# Mutating a minibinder against a PIN domain protein

The target is a PIN domain-containing protein from Bacteroidota.

Target sequence: MVLSDTSIWIPYFNGEDSLDMKLKYQMIIEDKLCICPTILQEILQGTSTDIKYLKIRNTTDGLNRLECDAYKAAIGAAEIYRRLREKGVTIRKSNDCLIAWYALHFDIPLWYRDRDFDQISKYFPLRIFKDQNLAS

Starting binder sequence: GKEIVLSVEIDDKEIFKEVKKLIREFNLEYNNKLPDSEAEIEVRLQKISDNHWKVNLSFEDPKDEKAKEMFLDLIKKVKEVLKKQ

Every structure and binding outcome here is computed, not measured.

## 1. Positions 24 and 38

The parent, meaning the best binder so far, is the starting design. Its helix residue Arg24 hydrogen-bonds to target Ile28's backbone and salt-bridges target Asp31, while loop residue Glu38 grazes target Ile51. Should proline in place of Arg24, with methionine in place of Glu38, be considered a gain-of-binding variant?

Prediction: No, it loses much binding. Met38 rests against Ile51, but Pro24 keeps only nonpolar contact with Ile28. Lost polar bonds and a strained helix are plausible causes, though neither mutation is tested alone.

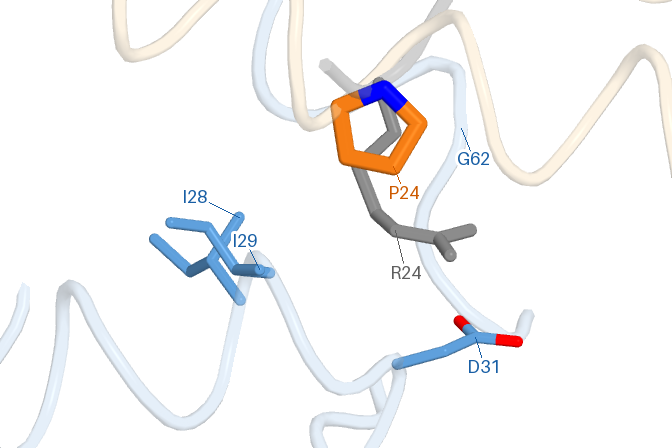
Proline in place of Arg24 near target Ile28 and Asp31, with the old side chain gray, the new one orange and target residues blue. Dashes in these pictures mark polar contacts in a single prediction; the text follows the consensus of the predictions, so the two can differ.

## 2. Positions 22 and 38

Binder Leu22 has no lasting target contact, and Glu38 only brushes target Ile51. How would alanine in place of Leu22, with lysine in place of Glu38, change the interaction?

Prediction: It likely wouldn't change it, so the parent stays. Both positions remain peripheral. The salt bridge from binder Glu42 to target Arg57 disappears, suggesting it is dispensable.

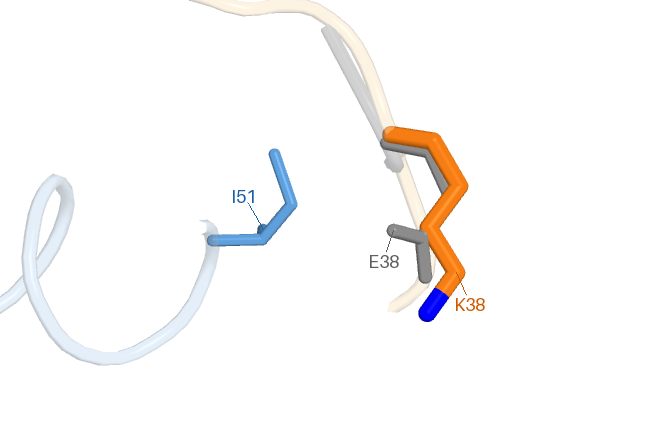
Lysine in place of Glu38, with target Ile51.

## 3. Position 45

Leu45, on the binder's second strand, leans on target Asp61 and hydrogen-bonds to it through its backbone. Is arginine in place of Leu45 likely to make the binder stickier?

Prediction: No, likely unchanged, and leucine stays. Arginine adds a salt bridge to Asp61 and hydrogen bonds to the target backbone, but repulsion from nearby target Arg65 may cancel the benefit.

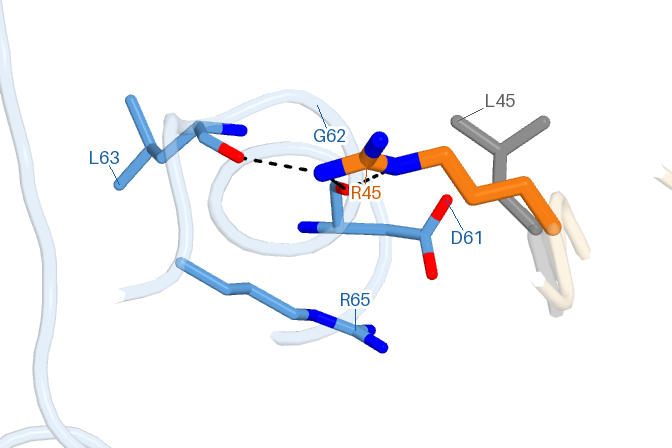
Arginine in place of Leu45, with target Asp61, Leu63 and Arg65.

## 4. Position 41

Binder Ile41, on the same strand, makes a backbone hydrogen bond to target Asn58. Should glycine in place of Ile41 count as a gain-of-binding mutation?

Prediction: No, it loses binding heavily, and the complex cannot be modelled reliably. Glycine has the same backbone bonding groups, so the likely problem is a floppier, poorly supported strand.

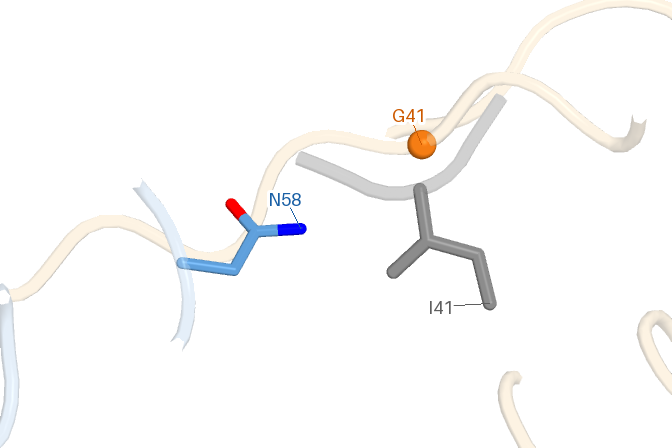
Glycine in place of Ile41, with target Asn58.

## 5. Positions 27 and 28

On the binder helix, Asn27 touches target Thr59 and hydrogen-bonds to target Asn58's backbone. Leu28 nestles against target Tyr25, Ile28 and Ile29. How would tyrosine in place of Asn27, with asparagine in place of Leu28, change the interaction?

Prediction: It would weaken it greatly, leaving the binder's placement uncertain. Tyrosine may crowd the interface, or asparagine may suit the greasy patch poorly; their effects cannot be separated.

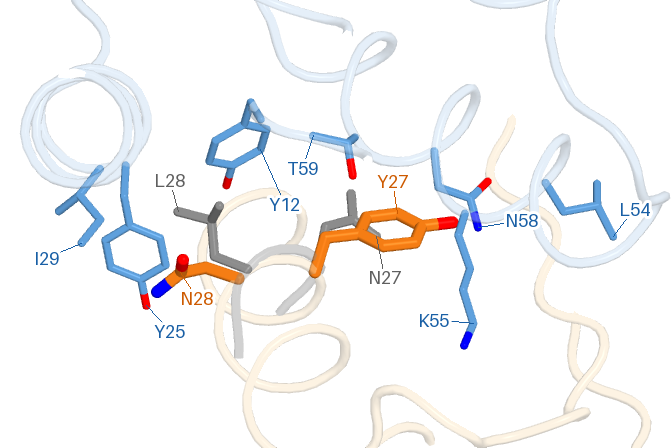
Tyrosine in place of Asn27 and asparagine in place of Leu28, overlaid on the parent's pose near target Tyr25, Ile29, Asn58 and Thr59.

## 6. Position 28

Binder Leu28 covers the hydrophobic patch of target Tyr25, Ile28 and Ile29. Is valine in place of Leu28 likely to make the binder stickier?

Prediction: No, likely unchanged, so the parent stays. Valine reaches the same residues, suggesting that leucine's full length is unnecessary.

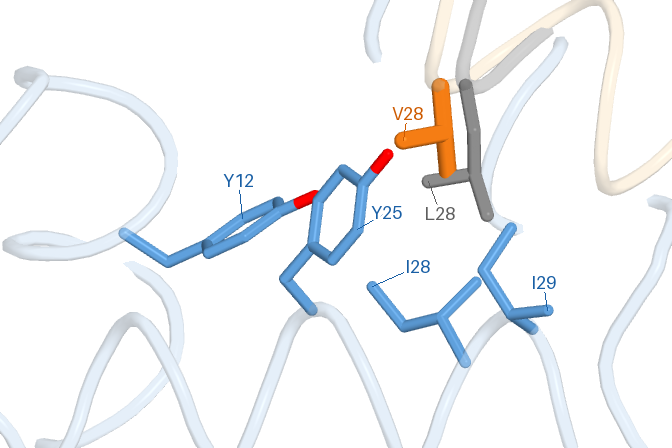
Valine in place of Leu28, with target Tyr25, Ile28 and Ile29.

## 7. Position 28

Binder Leu28 meets that patch from within a helix. Should proline in place of Leu28 be considered a gain-of-binding mutation?

Prediction: No, it loses much binding, and no dependable docking emerges. Proline lacks the backbone hydrogen that helical bonding needs, so it probably distorts the helix facing the target.

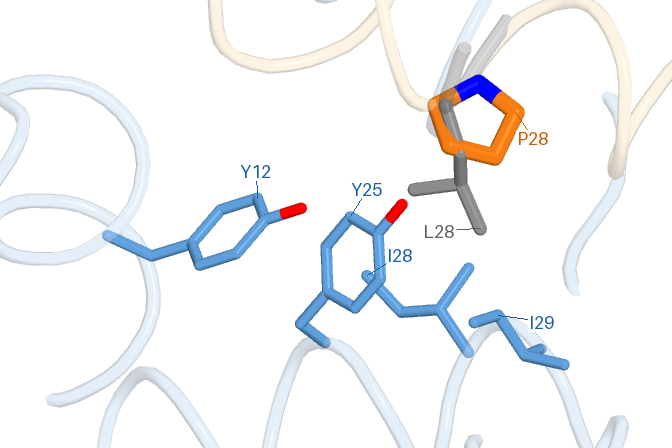
Proline in place of Leu28, overlaid on the parent's pose near target Tyr25, Ile28 and Ile29.

## 8. Position 37

The backbone of binder loop residue Ser37 hydrogen-bonds to target Lys55. How would tryptophan in place of Ser37 change the interaction?

Prediction: It would weaken it sharply. Tryptophan finds no stable partner, and binder Pro35 also loses its backbone bond to Lys55, although binder Asp36 gains a salt bridge there. The bulky ring probably rearranges the loop.

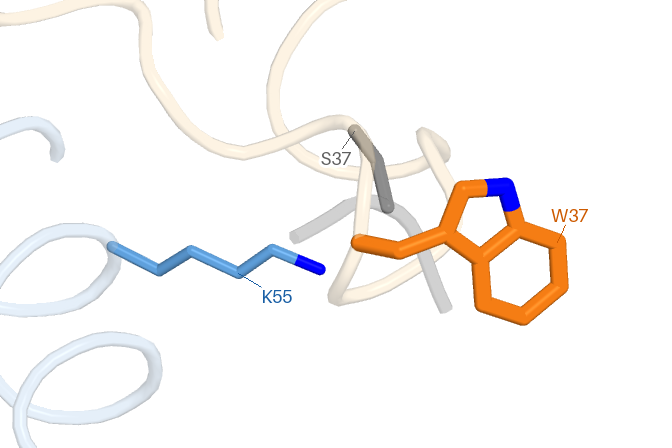
Tryptophan in place of Ser37, with target Lys55.

## 9. Position 28

Binder Leu28 offers a nonpolar surface to target Tyr25, Ile28 and Ile29. Is lysine in place of Leu28 likely to make the binder stickier?

Prediction: No, likely far less sticky. Lysine touches only Tyr25, and binder Asn27 and Asn31 let go of target Thr59. A charge beside the hydrophobic patch seems to unseat the helix.

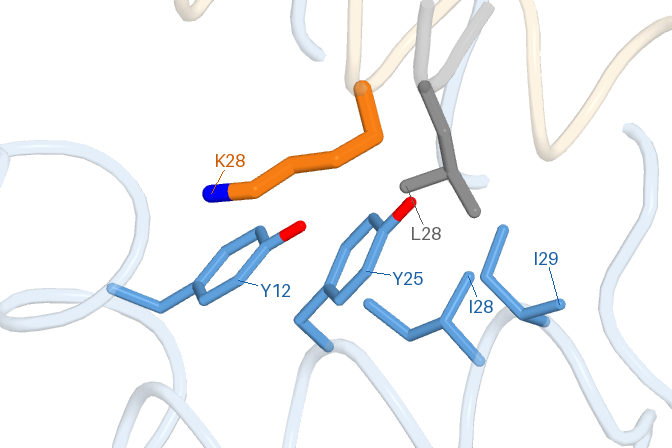
Lysine in place of Leu28, with target Tyr25, Ile28 and Ile29.

## 10. Positions 20 and 29

On the binder helix, Lys20 hydrogen-bonds to target Asn64, while Glu29 has no persistent target contact. Should arginine in place of Lys20, with alanine in place of Glu29, be considered a gain-of-binding variant?

Prediction: Yes, it gains binding and becomes the parent. Arg20 trades Asn64 for a salt bridge to target Asp31 and a hydrogen bond to target Gly62's backbone. Its broad charged tip suits such bridging, but Ala29, though out of contact, could also help by stabilizing the helix.

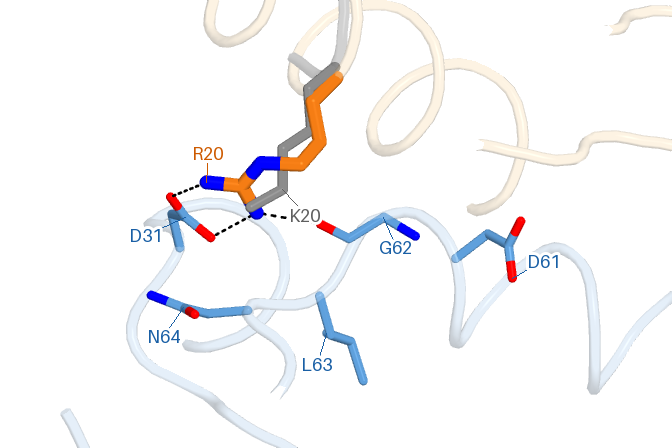
Arginine in place of Lys20, with target Asp31, Gly62 and Asn64.

## 11. Positions 20 and 28

Binder Arg20 links target Asp31 and Gly62, and binder Leu28 lies on the hydrophobic patch. How would tyrosine in place of both Arg20 and Leu28 change the interaction?

Prediction: It would weaken it. Tyr20 hydrogen-bonds to Asp31, but that aspartate loses its salt bridges to binder positions 20 and 24. Binder Tyr28 leaves the target isoleucines, touching target Tyr12 and Tyr25. Either ring could be shifting the helix.

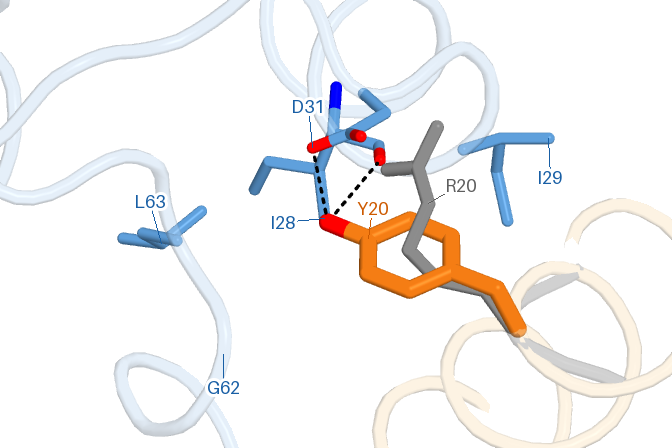
Tyrosine in place of Arg20 near target Ile28, Asp31 and Gly62, with the parent overlaid on the new pose.

## 12. Position 38

Binder Glu38 sits at the fringe of the interface, skimming target Ile51. Is phenylalanine in place of Glu38 likely to make the binder stickier?

Prediction: No, likely much less sticky. Phenylalanine also just skims Ile51, so the contacts do not explain the drop. An exposed hydrophobic ring may disfavor the loop's shape.

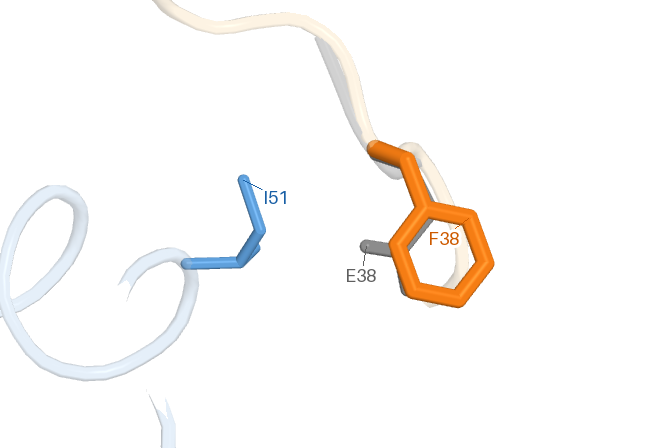
Phenylalanine in place of Glu38, with target Ile51.

## 13. Position 32

Asn32, on the binder helix, makes no consistent contact with the target. Should histidine in place of Asn32 count as a gain-of-binding mutation?

Prediction: No, binding is neutral, and asparagine stays. Histidine does not engage the target either, which probably explains the indifference.

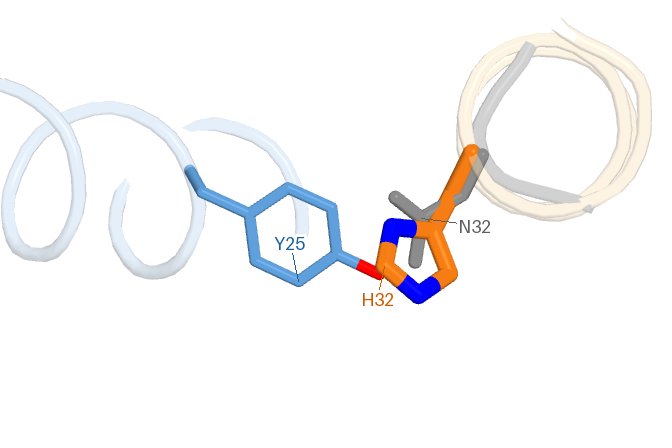
Histidine in place of Asn32, with target Tyr25.

## 14. Position 43

Binder strand residue Val43 rests against target Asn58 and bonds to it through its backbone. How would threonine in place of Val43 change the interaction?

Prediction: It would strengthen it, and this variant becomes the parent. Thr43 keeps only the backbone bond, while binder Arg24 gains a hydrogen bond to target Ile29's backbone and binder Leu45 settles against target Asp61. Threonine retains valine's strand-friendly branching and may better suit these polar surroundings.

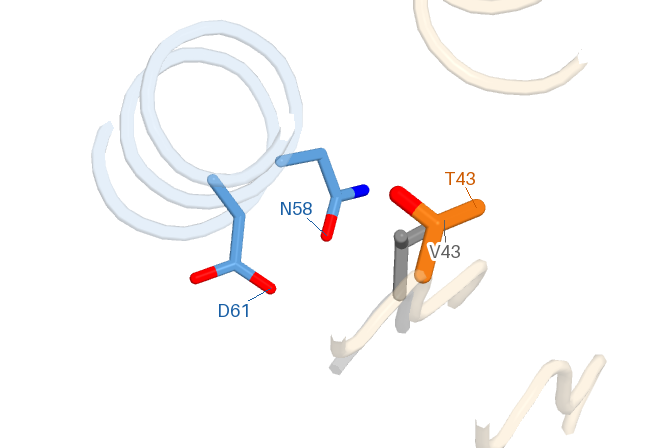
Threonine in place of Val43, with target Asn58 and Asp61.

## 15. Position 22

Binder Leu22 lies on the helix, clear of the target. Is isoleucine in place of Leu22 likely to make the binder stickier?

Prediction: No, likely unchanged, so leucine stays. Isoleucine also remains out of contact, and this position appears tolerant of nonpolar swaps.

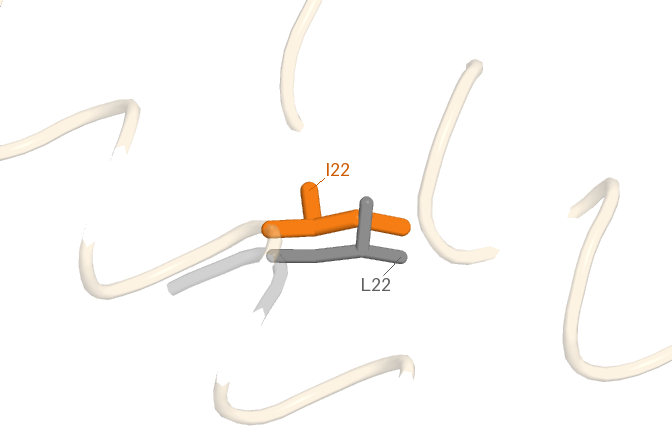
Isoleucine in place of Leu22, with no target residue near enough to draw.

## 16. Position 38

Binder Glu38 still has only glancing contact with target Ile51. Should asparagine in place of Glu38 be considered a gain-of-binding mutation?

Prediction: No, binding is neutral, and glutamate stays. Asparagine is equally peripheral. With lysine tolerated and phenylalanine costly, polarity seems to matter more here than charge.

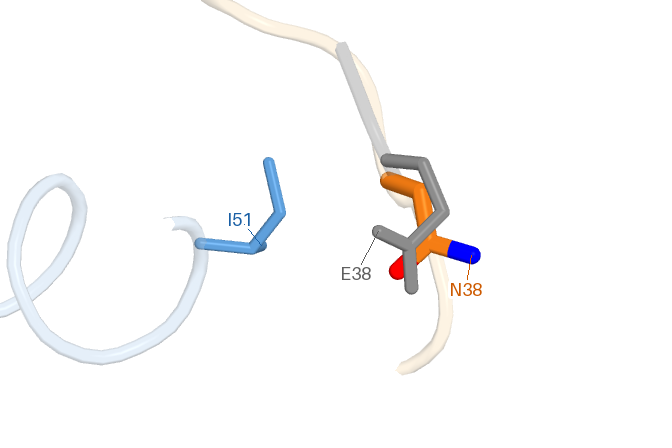
Asparagine in place of Glu38, with target Ile51.

## 17. Position 28

The parent's Leu28 still spans target Tyr25, Ile28 and Ile29. How would alanine in place of Leu28 change the interaction?

Prediction: It would strengthen it, making this variant the parent. Alanine retains contact with Tyr25 and Ile29, and binder Glu25 now reaches Ile29 too. A small, nonpolar, helix-favoring residue may let the helix sit closer, outweighing the lost contact with target Ile28.

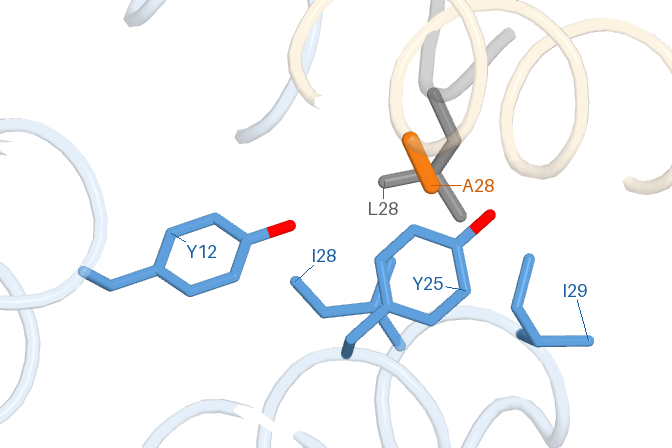
Alanine in place of Leu28, with target Tyr25, Ile28 and Ile29.

## 18. Position 32

In this parent, binder Asn32 touches target Tyr25. Is aspartate in place of Asn32 likely to make the binder stickier?

Prediction: No, likely unchanged, and asparagine stays. The similarly shaped aspartate keeps that contact, and its charge appears to matter little.

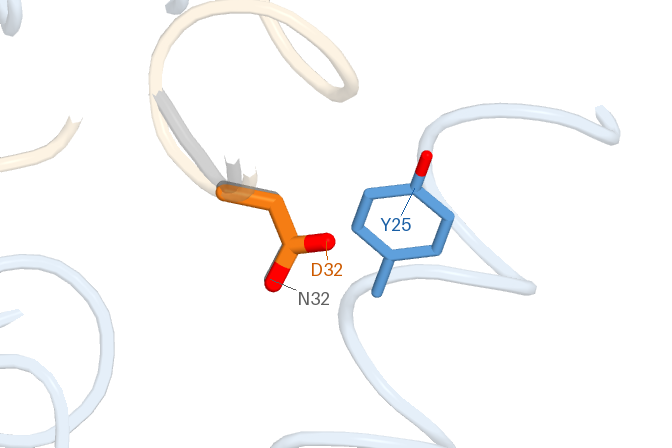
Aspartate in place of Asn32, with target Tyr25.

## 19. Position 24

Binder Arg24 salt-bridges target Asp31 and hydrogen-bonds to the backbone of target Ile28 and Ile29. Should tyrosine in place of Arg24 count as a gain-of-binding mutation?

Prediction: No, it loses much binding. Tyrosine bonds instead to the backbone of target Thr59 and Gly62, while binder Ala28 loses Ile29 and binder Asn32 loses target Tyr25. A neutral ring apparently cannot replace arginine's charged anchor.

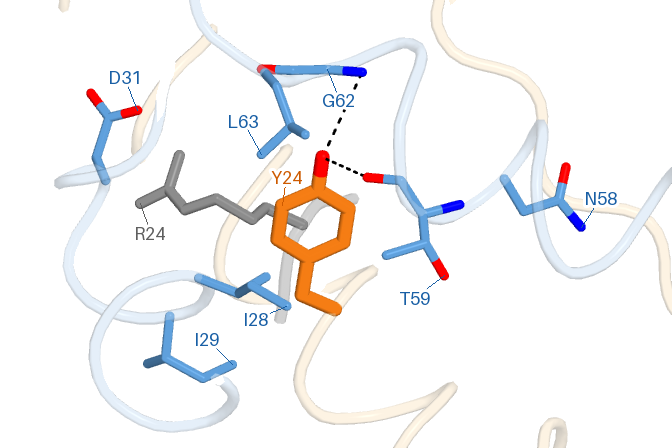
Tyrosine in place of Arg24, with target Ile28, Ile29, Asp31, Thr59 and Gly62.

## What this target wants

The best design is variant 17, which carries Arg20, Ala28, Ala29 and Thr43. It has a confidently modelled interface and is predicted to bind far better than the starting design.

Final binder sequence: GKEIVLSVEIDDKEIFKEVRKLIREFNAAYNNKLPDSEAEIETRLQKISDNHWKVNLSFEDPKDEKAKEMFLDLIKKVKEVLKKQ

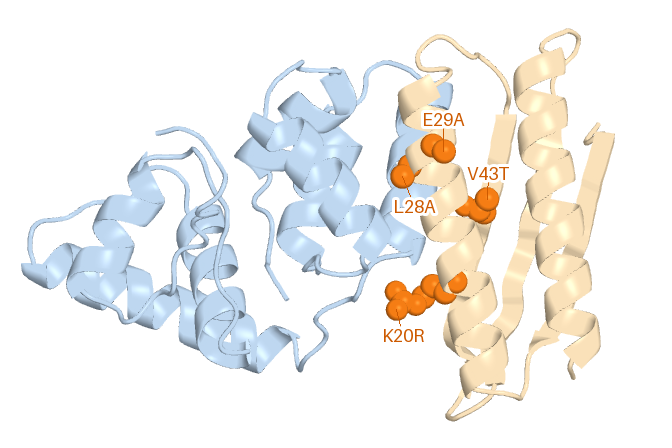
The final complex, with the target pale blue, the binder pale orange and the mutated side chains as orange spheres.

On the binder helix, the predictions favor arginine at position 24, pairing with target Asp31 and the neighboring backbone. Arginine at 20 also reaches Asp31, though its benefit is not separated from that of Ala29. Position 28 does best with a small nonpolar side chain facing target Tyr25 and Ile29, while Asn27 and Asn31 meet target Asn58 and Thr59.

The rest of the modelled interface relies largely on the binder's backbone: Pro35 and Ser37 bond to target Lys55, Ile41 and Thr43 to target Asn58, and Leu45 to target Asp61. The predictions favor keeping isoleucine at 41, threonine at 43, serine at 37 and a polar residue at 38. Positions 22, 32 and 45 tolerate the substitutions tried without a predicted gain.

The predictions argue against proline in the contact helix, glycine at 41, lysine at 28, and aromatic rings at 24, 37 or 38.